# Side-chain swaps in a nanobody directed at a short-chain dehydrogenase

The target was a short-chain dehydrogenase, or possibly one domain of it, and the binder was a 120-residue nanobody.

Target sequence: MAYIHEFGIVECIEKNKEYVSYEPEKYHCIGVDGDLFDELMSKDFGEKMNHLETFAHNTNRPYKSLAYFGITLIPPSSHKIFLNMVSEANDRYKSEELEELMKKIAEAIKEDRWLIHYGV

Starting nanobody: EVQLVESGGGLVQPGGSLTLSCAASGSIFSLYLMAWYRQAPGKKRELVAGIDTDGRPFYMDSVKGRFTISRDNAKNSVYLQMNSLRAEDTAVYYCAAVRYTSSAGFKLYWGQGTLVTVSS

The two are predicted to dock like this:
Amino acid sequence: MAYIHEFGIVECIEKNKEYVSYEPEKYHCIGVDGDLFDELMSKDFGEKMNHLETFAHNTNRPYKSLAYFGITLIPPSSHKIFLNMVSEANDRYKSEELEELMKKIAEAIKEDRWLIHYGV
Amino acid sequence: EVQLVESGGGLVQPGGSLTLSCAASGSIFSLYLMAWYRQAPGKKRELVAGIDTDGRPFYMDSVKGRFTISRDNAKNSVYLQMNSLRAEDTAVYYCAAVRYTSSAGFKLYWGQGTLVTVSS
């Protein structure tokens, strides 16, 4: 089975909420192929991802990178860095899926909203 | 390299209990994030629970309060205690492991799976 990472926008982030439900349609998620994402993580993209400020399952549980298992919340403060990372990687891969991810991140920046990521 | 072997699956009546085990061999087990997934016939593989290197667990909402994940680093094992089993818990359960390194990215490892059937 192909593995997919999914990224969506949280319209209204709720403090102290435990994000534990699989609801990609609720957040209008787009998917990135898991093999592509694993390849990104094996390069300098992965090193930069290790320093990206994120949260695991709720806004009070700091993390770094994306939770490979489970749910990651990405705060607006990280979006510009994340967008630049994806854009730089896509110069090489020229992937439509990464273009859609960039559009999703740009939308979140414009609206000052959190992103939600579903791991494998 | 790590190899994962699940055990403990079987036939159980609704309301019953099972303990699944996952034995790991190879690399340093304590550095791995561990998770249990399940896949019912005709459905996508879904995350059930995960546990970090410090032993902090998380649970998806479908199993929270009924399942308990734990790890024993001395025995290179992770466990899933399943209580109050329901027919919808019927699935092949997979153990998964990932370790991320700053220089090489990460590798995802899967076990072969163990069948749990909840039926009267």

The site consisted mostly of target loops, bearing Tyr3, Val20, Ser21, Arg61 and the stretch from Leu66 to Gly70, together with helical residues such as Met41. Numbering is sequential along each chain and follows no antibody convention. Binding was never measured, and every structure and outcome here was computed. Each round was compared with the best design so far, the incumbent.

## Round 1: F58L and G105F

The binder's Phe58, in CDR2, rested on target Gly70, while its Gly105, in CDR3, grazed target Met41 and Ser42. With F58L and G105F, the complex was predicted to be less stable, and the starting design stayed. No reliable pose emerged to show which swap was responsible.

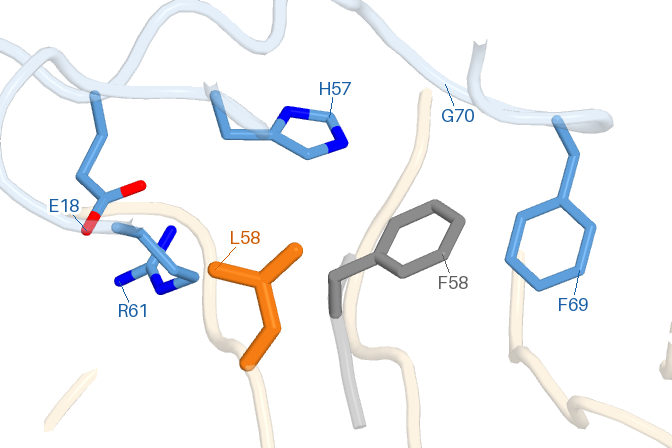
F58L near target His57, Phe69 and Gly70, with the old side chain gray, the new one orange and target residues blue. These views use one predicted model apiece and draw its polar contacts as dashes; only those that persist from model to model count as bonds in the text.

## Round 2: F106I

Phe106 in CDR3 lay against target Asp38, Met41 and Tyr68. Adding F106I was expected to make binding much tighter, and the variant became the incumbent. Ile106 still met Met41 and Tyr68, while binder Tyr100 gained a hydrogen bond to the Tyr68 backbone and binder Leu108 reached target Tyr3. The smaller, branched side chain may have let the whole loop settle closer.

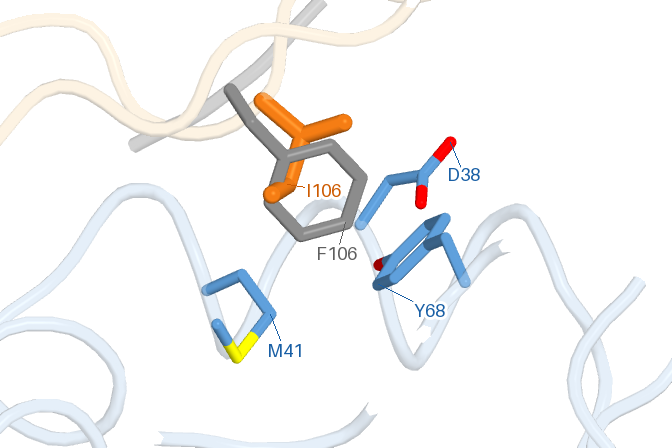
F106I beside target Asp38, Met41 and Tyr68.

## Round 3: Y100R and A104G

In CDR3, Tyr100 hydrogen-bonded to the backbone of target Leu66 and Tyr68, and Ala104 had no steady partner. With Y100R and A104G, the modelled complex seemed far more loosely bound, and both were dropped. Arg100 bonded instead to target Asn50 and Ser65, and binder Asp61 lost target Ser21. Arginine may have tugged the binder out of position, although glycine could also have loosened the loop.

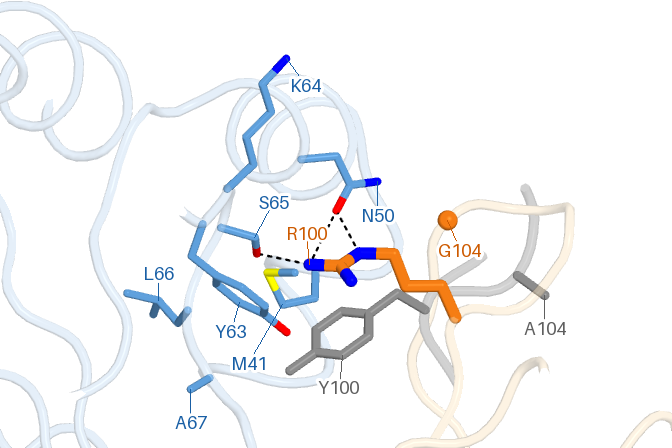
Y100R and A104G near target Met41, Asn50 and Ser65.

## Round 4: A96L

Ala96, at the base of CDR3, touched target Phe69. Predicted affinity for the A96L variant fell sharply, so alanine stayed. The binder could not be placed with confidence, which suggested that the space beside the ring accommodated little more than a methyl group.

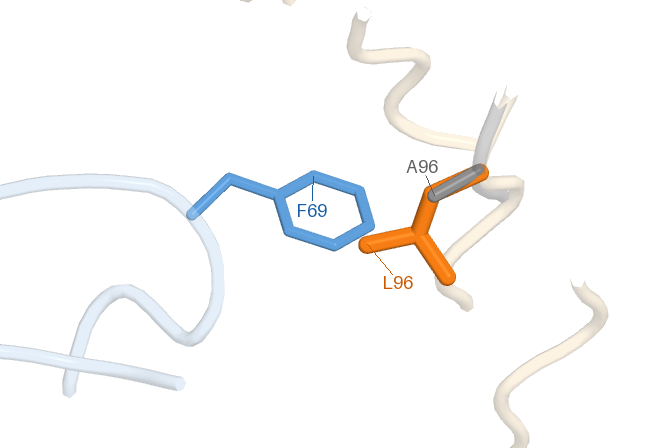
A96L, overlaid on the earlier pose, beside target Phe69.

## Round 5: D52W, V98W and S102A

Asp52 in CDR2 formed a salt bridge with target Arg61. In CDR3, Val98 sat against target Tyr68 and Phe69, and Ser102 brushed target Glu47. Together, D52W, V98W and S102A made the binder far inferior to the incumbent in predicted binding. Its pose was uncertain, plausibly because the tryptophans crowded the site and the charge pair was gone.

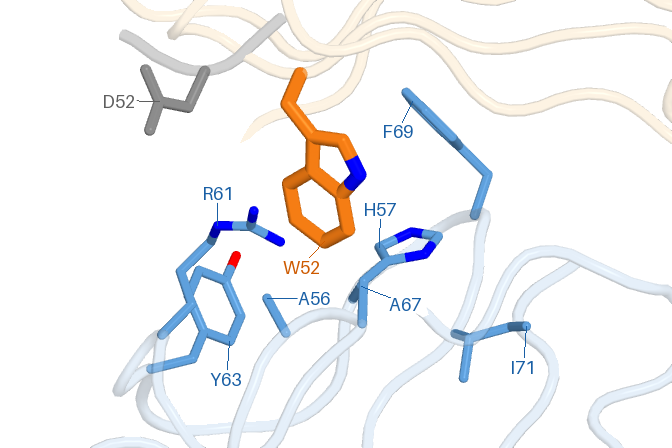
D52W among target His57, Arg61, Tyr63 and Phe69.

## Round 6: L33V, P57E and F58H

Leu33 in CDR1 contacted target Phe69. In CDR2, Pro57 grazed target Arg61, and Phe58 covered target His57, Phe69 and Gly70. The variant with L33V, P57E and F58H was computed to engage the target much less strongly than the incumbent did. It found no dependable pose, and the more polar ring at 58 was only one possible cause.

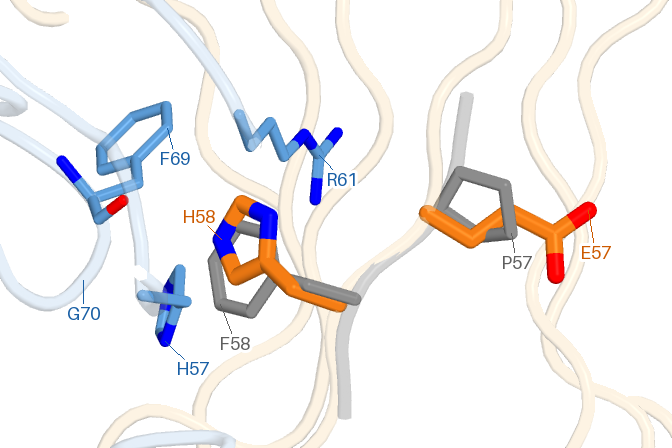
F58H and P57E, overlaid on the earlier pose, near target His57, Arg61 and Phe69.

## Round 7: Y100F

The binder's Tyr100 leaned on target Tyr68 and bonded to the backbone there and at Leu66. Once the binder acquired Y100F, the complex was predicted to be less stable, and the swap was discarded. Phe100 kept the packing without the hydrogen bonds, so an aromatic ring here apparently benefited from its hydroxyl.

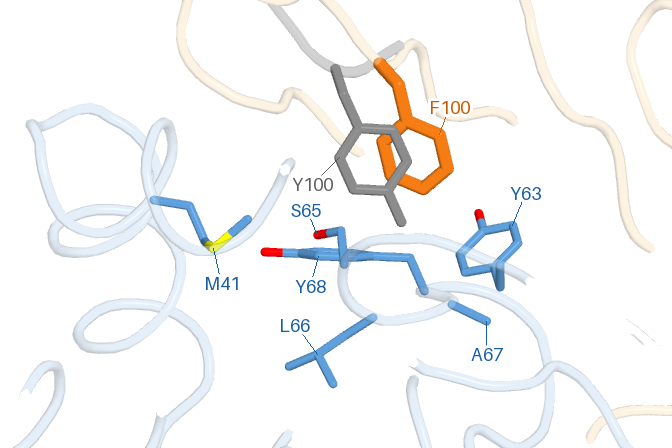
Y100F beside target Leu66, Ala67 and Tyr68.

## Round 8: A35I, R56D and S102H

Ala35 in CDR1 touched target Phe69, Arg56 in CDR2 lay near the like-charged target Arg61, and binder Ser102 skimmed target Glu47. Adding A35I, R56D and S102H was expected to weaken binding greatly, and none was kept. No convincing pose resulted. Crowding of Phe69 by isoleucine may have outweighed any relief of charge repulsion.

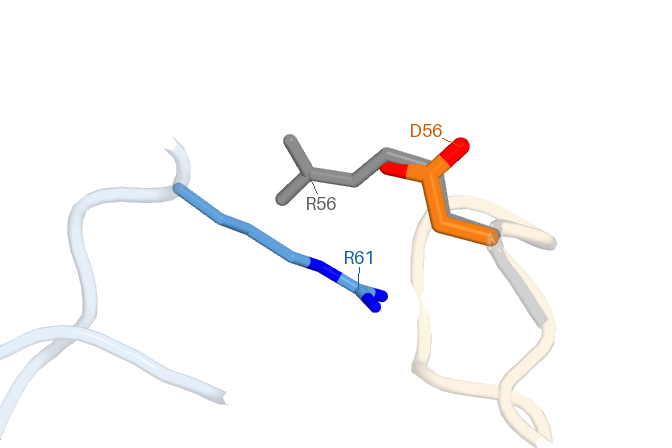
R56D, overlaid on the earlier pose, beside target Arg61.

## Round 9: L108M

Leu108 in CDR3 spanned target Tyr3 and Phe69. With L108M, the modelled complex seemed much more loosely bound, so leucine remained. The variant's placement was unclear, but a flexible, unbranched chain probably filled the space between these rings less well.

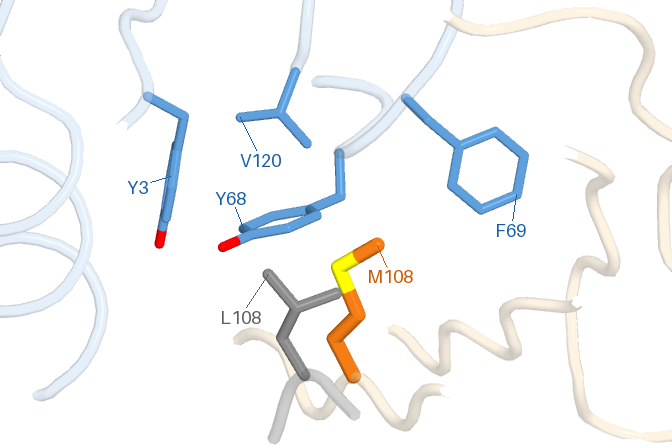
L108M among target Tyr3, Tyr68, Phe69 and Val120.

## Round 10: F58Y and I106L

The binder's Phe58 met target His57, Phe69 and Gly70, and its Ile106 met target Met41 and Tyr68. Predicted affinity with F58Y and I106L dropped steeply, and the incumbent stood. These conservative swaps left no trustworthy pose, suggesting that at least one position was sensitive to exact shape.

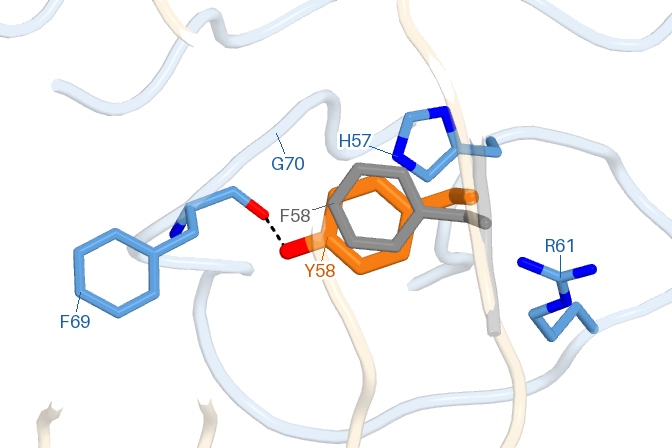
F58Y near target His57, Arg61, Phe69 and Gly70.

## Round 11: Y59I and Y100V

Tyr59 in CDR2 scarcely reached target Val20, while binder Tyr100 held the backbone of target Leu66 and Tyr68. In predicted binding, Y59I and Y100V made the binder superior to the incumbent, and both were carried forward. Ile59 remained marginal and Val100 had no steady partner, so the contacts did not explain the gain.

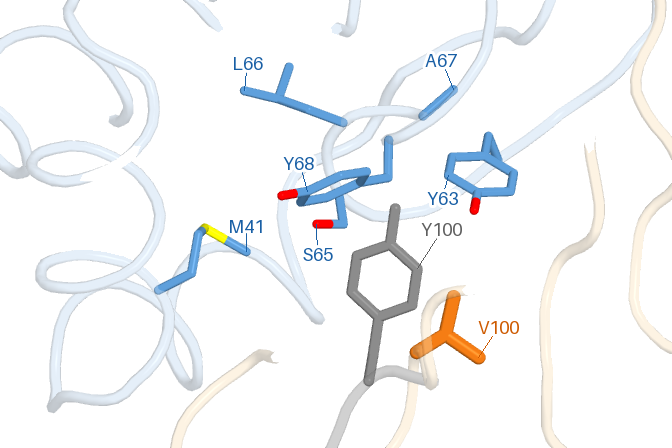
Y100V near target Met41, Leu66 and Tyr68.

## Round 12: L108Q

The binder's Leu108 now touched target Tyr3, Tyr68 and Phe69. The L108Q variant was computed to engage the target far less strongly than the incumbent did. Gln108 made no lasting contact, the pose shifted, and binder Phe58 and Ala96 lost target Gly70 and Phe69, respectively. A polar amide presumably suited this aromatic patch poorly.

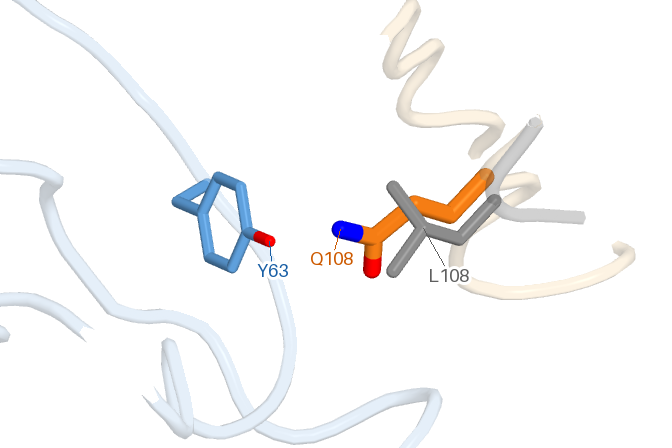
L108Q, with the old binder overlaid on the variant's pose and target Tyr63 drawn.

## Round 13: D52S

The binder's Asp52 was still paired with target Arg61. With D52S, the complex was predicted to be less stable, and aspartate was retained. Short, neutral Ser52 found no steady partner, so the missing salt bridge was the likely cost.

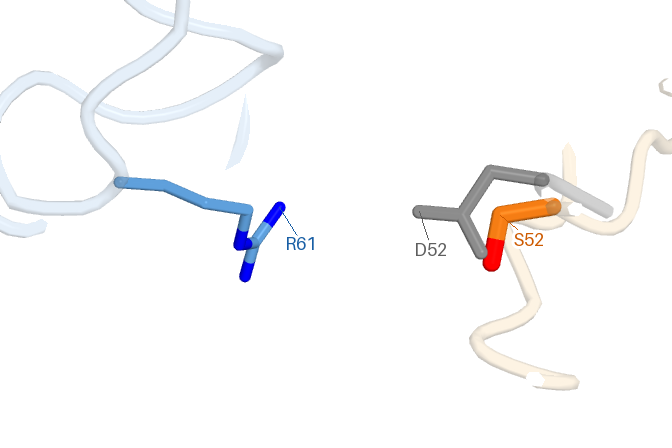
D52S beside target Arg61.

## Round 14: V98L

The binder's Val98 nestled against target Tyr68 and Phe69. Adding V98L was expected to make binding much weaker, and valine stayed. Leu98 touched both rings, but binder Ile106 lost target Asp38 and binder Leu108 lost Tyr68. Although binder Trp110 reached target Val120, the extra carbon seemed to disturb the neighbouring packing.

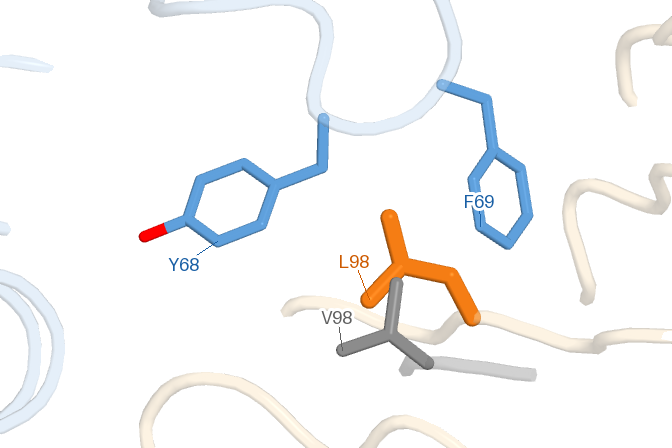
V98L against target Tyr68 and Phe69.

## Round 15: M34V, V98M and L108Y

Met34 in CDR1 grazed target Phe69, while binder Val98 and Leu108 shared target Tyr68 and Phe69. With M34V, V98M and L108Y, the modelled complex seemed far more loosely bound, and all were dropped. Val34 made no steady contact, Met98 kept both rings, and Tyr108 hydrogen-bonded to target Tyr3 and Asp38. The new bonds perhaps could not offset the added bulk.

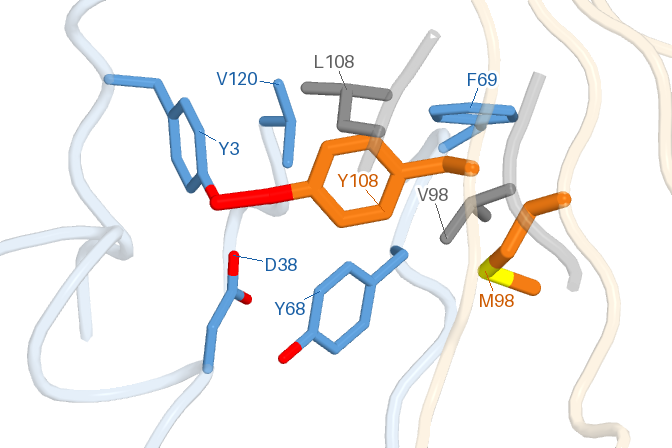
L108Y and V98M among target Tyr3, Asp38, Tyr68 and Phe69.

## Round 16: L33D, R56I and V100Y

The binder's Leu33 touched target Phe69, its Arg56 pressed against target Arg61, and its Val100 lacked a steady partner. Predicted affinity with L33D, R56I and V100Y went up, giving a new incumbent. Asp33 still met Phe69, Ile56 lay against Arg61, and Tyr100 again bonded to the target's Tyr68 backbone. Relieved repulsion and the restored bond were plausible contributors, though neither was isolated.

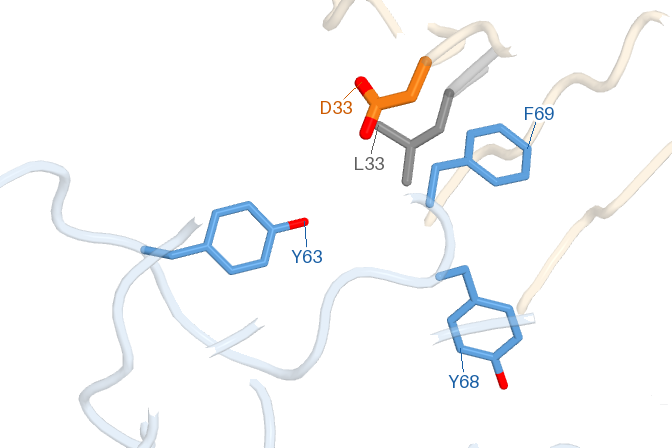
L33D near target Tyr63, Tyr68 and Phe69.

## Round 17: M34N and A96Y

Target Phe69 supported the binder's Ala96 and only brushed its Met34. In predicted binding, M34N and A96Y left the binder far inferior to the incumbent. Asn34 stayed peripheral and Tyr96 touched Phe69, but binder Leu108 lost that ring, which was consistent with crowding at position 96.

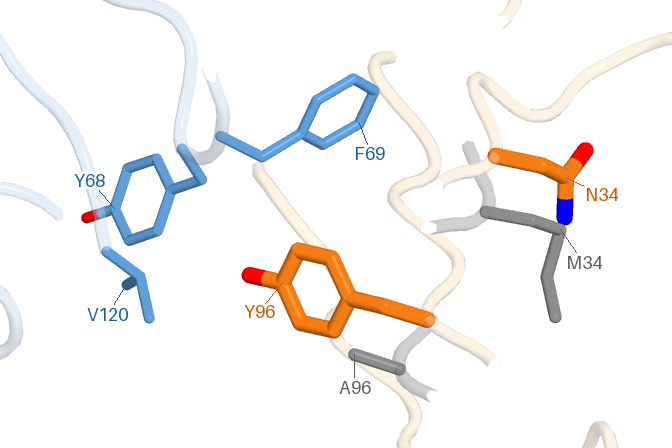
A96Y and M34N near target Tyr68, Phe69 and Val120.

## Round 18: A96I and Y100M

The binder's Ala96 abutted target Phe69, and its Tyr100 bonded to target Tyr68. The variant with A96I and Y100M was computed to engage the target much less strongly than the incumbent did. Both positions kept their packing partners, but the hydrogen bond vanished. Since a design without Tyr100 had fared well earlier, bulk at 96 was the likelier main cause.

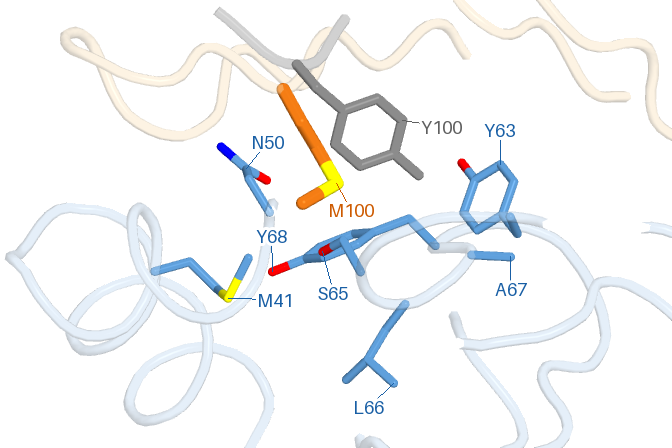
Y100M near target Met41, Leu66 and Tyr68.

## Round 19: D33M

Asp33 in CDR1 bordered target Phe69. With D33M, the modelled complex seemed about as tightly bound, and the incumbent was kept. Met33 also touched Phe69, while binder Tyr100 traded target Tyr68 for Met41 and Asn50. Position 33 therefore appeared to tolerate quite different chemistries.

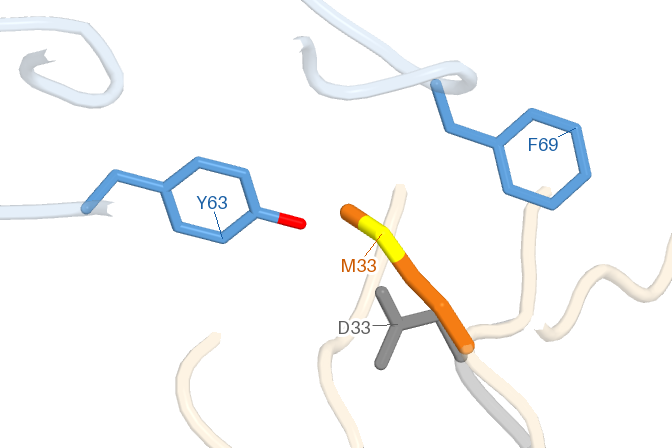
D33M beside target Tyr63 and Phe69.

## The design with L33D, R56I, Y59I and F106I

The best design came from round 16 and was predicted to bind far better than the starting nanobody.

Final sequence: EVQLVESGGGLVQPGGSLTLSCAASGSIFSLYDMAWYRQAPGKKRELVAGIDTDGIPFIMDSVKGRFTISRDNAKNSVYLQMNSLRAEDTAVYYCAAVRYTSSAGIKLYWGQGTLVTVSS

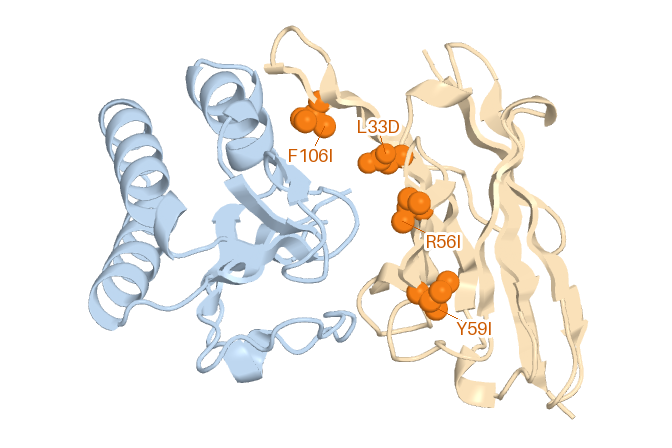
The final complex, with the target pale blue, the binder pale orange and side chains that differ from the start as orange spheres.

## What the target asked of a binder

The predictions favored a close hydrophobic fit around target Tyr68 and Phe69. On the binder, this meant alanine at 96, valine at 98 and leucine at 108, with Ala35, framework Tyr37 and Phe58 also surrounding Phe69. Isoleucine was preferred to phenylalanine at 106, against target Met41. Beside target Arg61, the favored design had an acid at binder position 52 and, on weaker evidence, a neutral side chain at 56. Tyrosine outperformed phenylalanine at binder position 100 without being indispensable, and position 33 was permissive.

The swaps to avoid were those that enlarged binder positions 96 or 98, replaced Leu108 or removed the charge at 52. Changes at 35 and 58 were also suspect, though tested only in combination. Around Phe69, the predictions rewarded side chains of fitting size and shape over bulkier ones.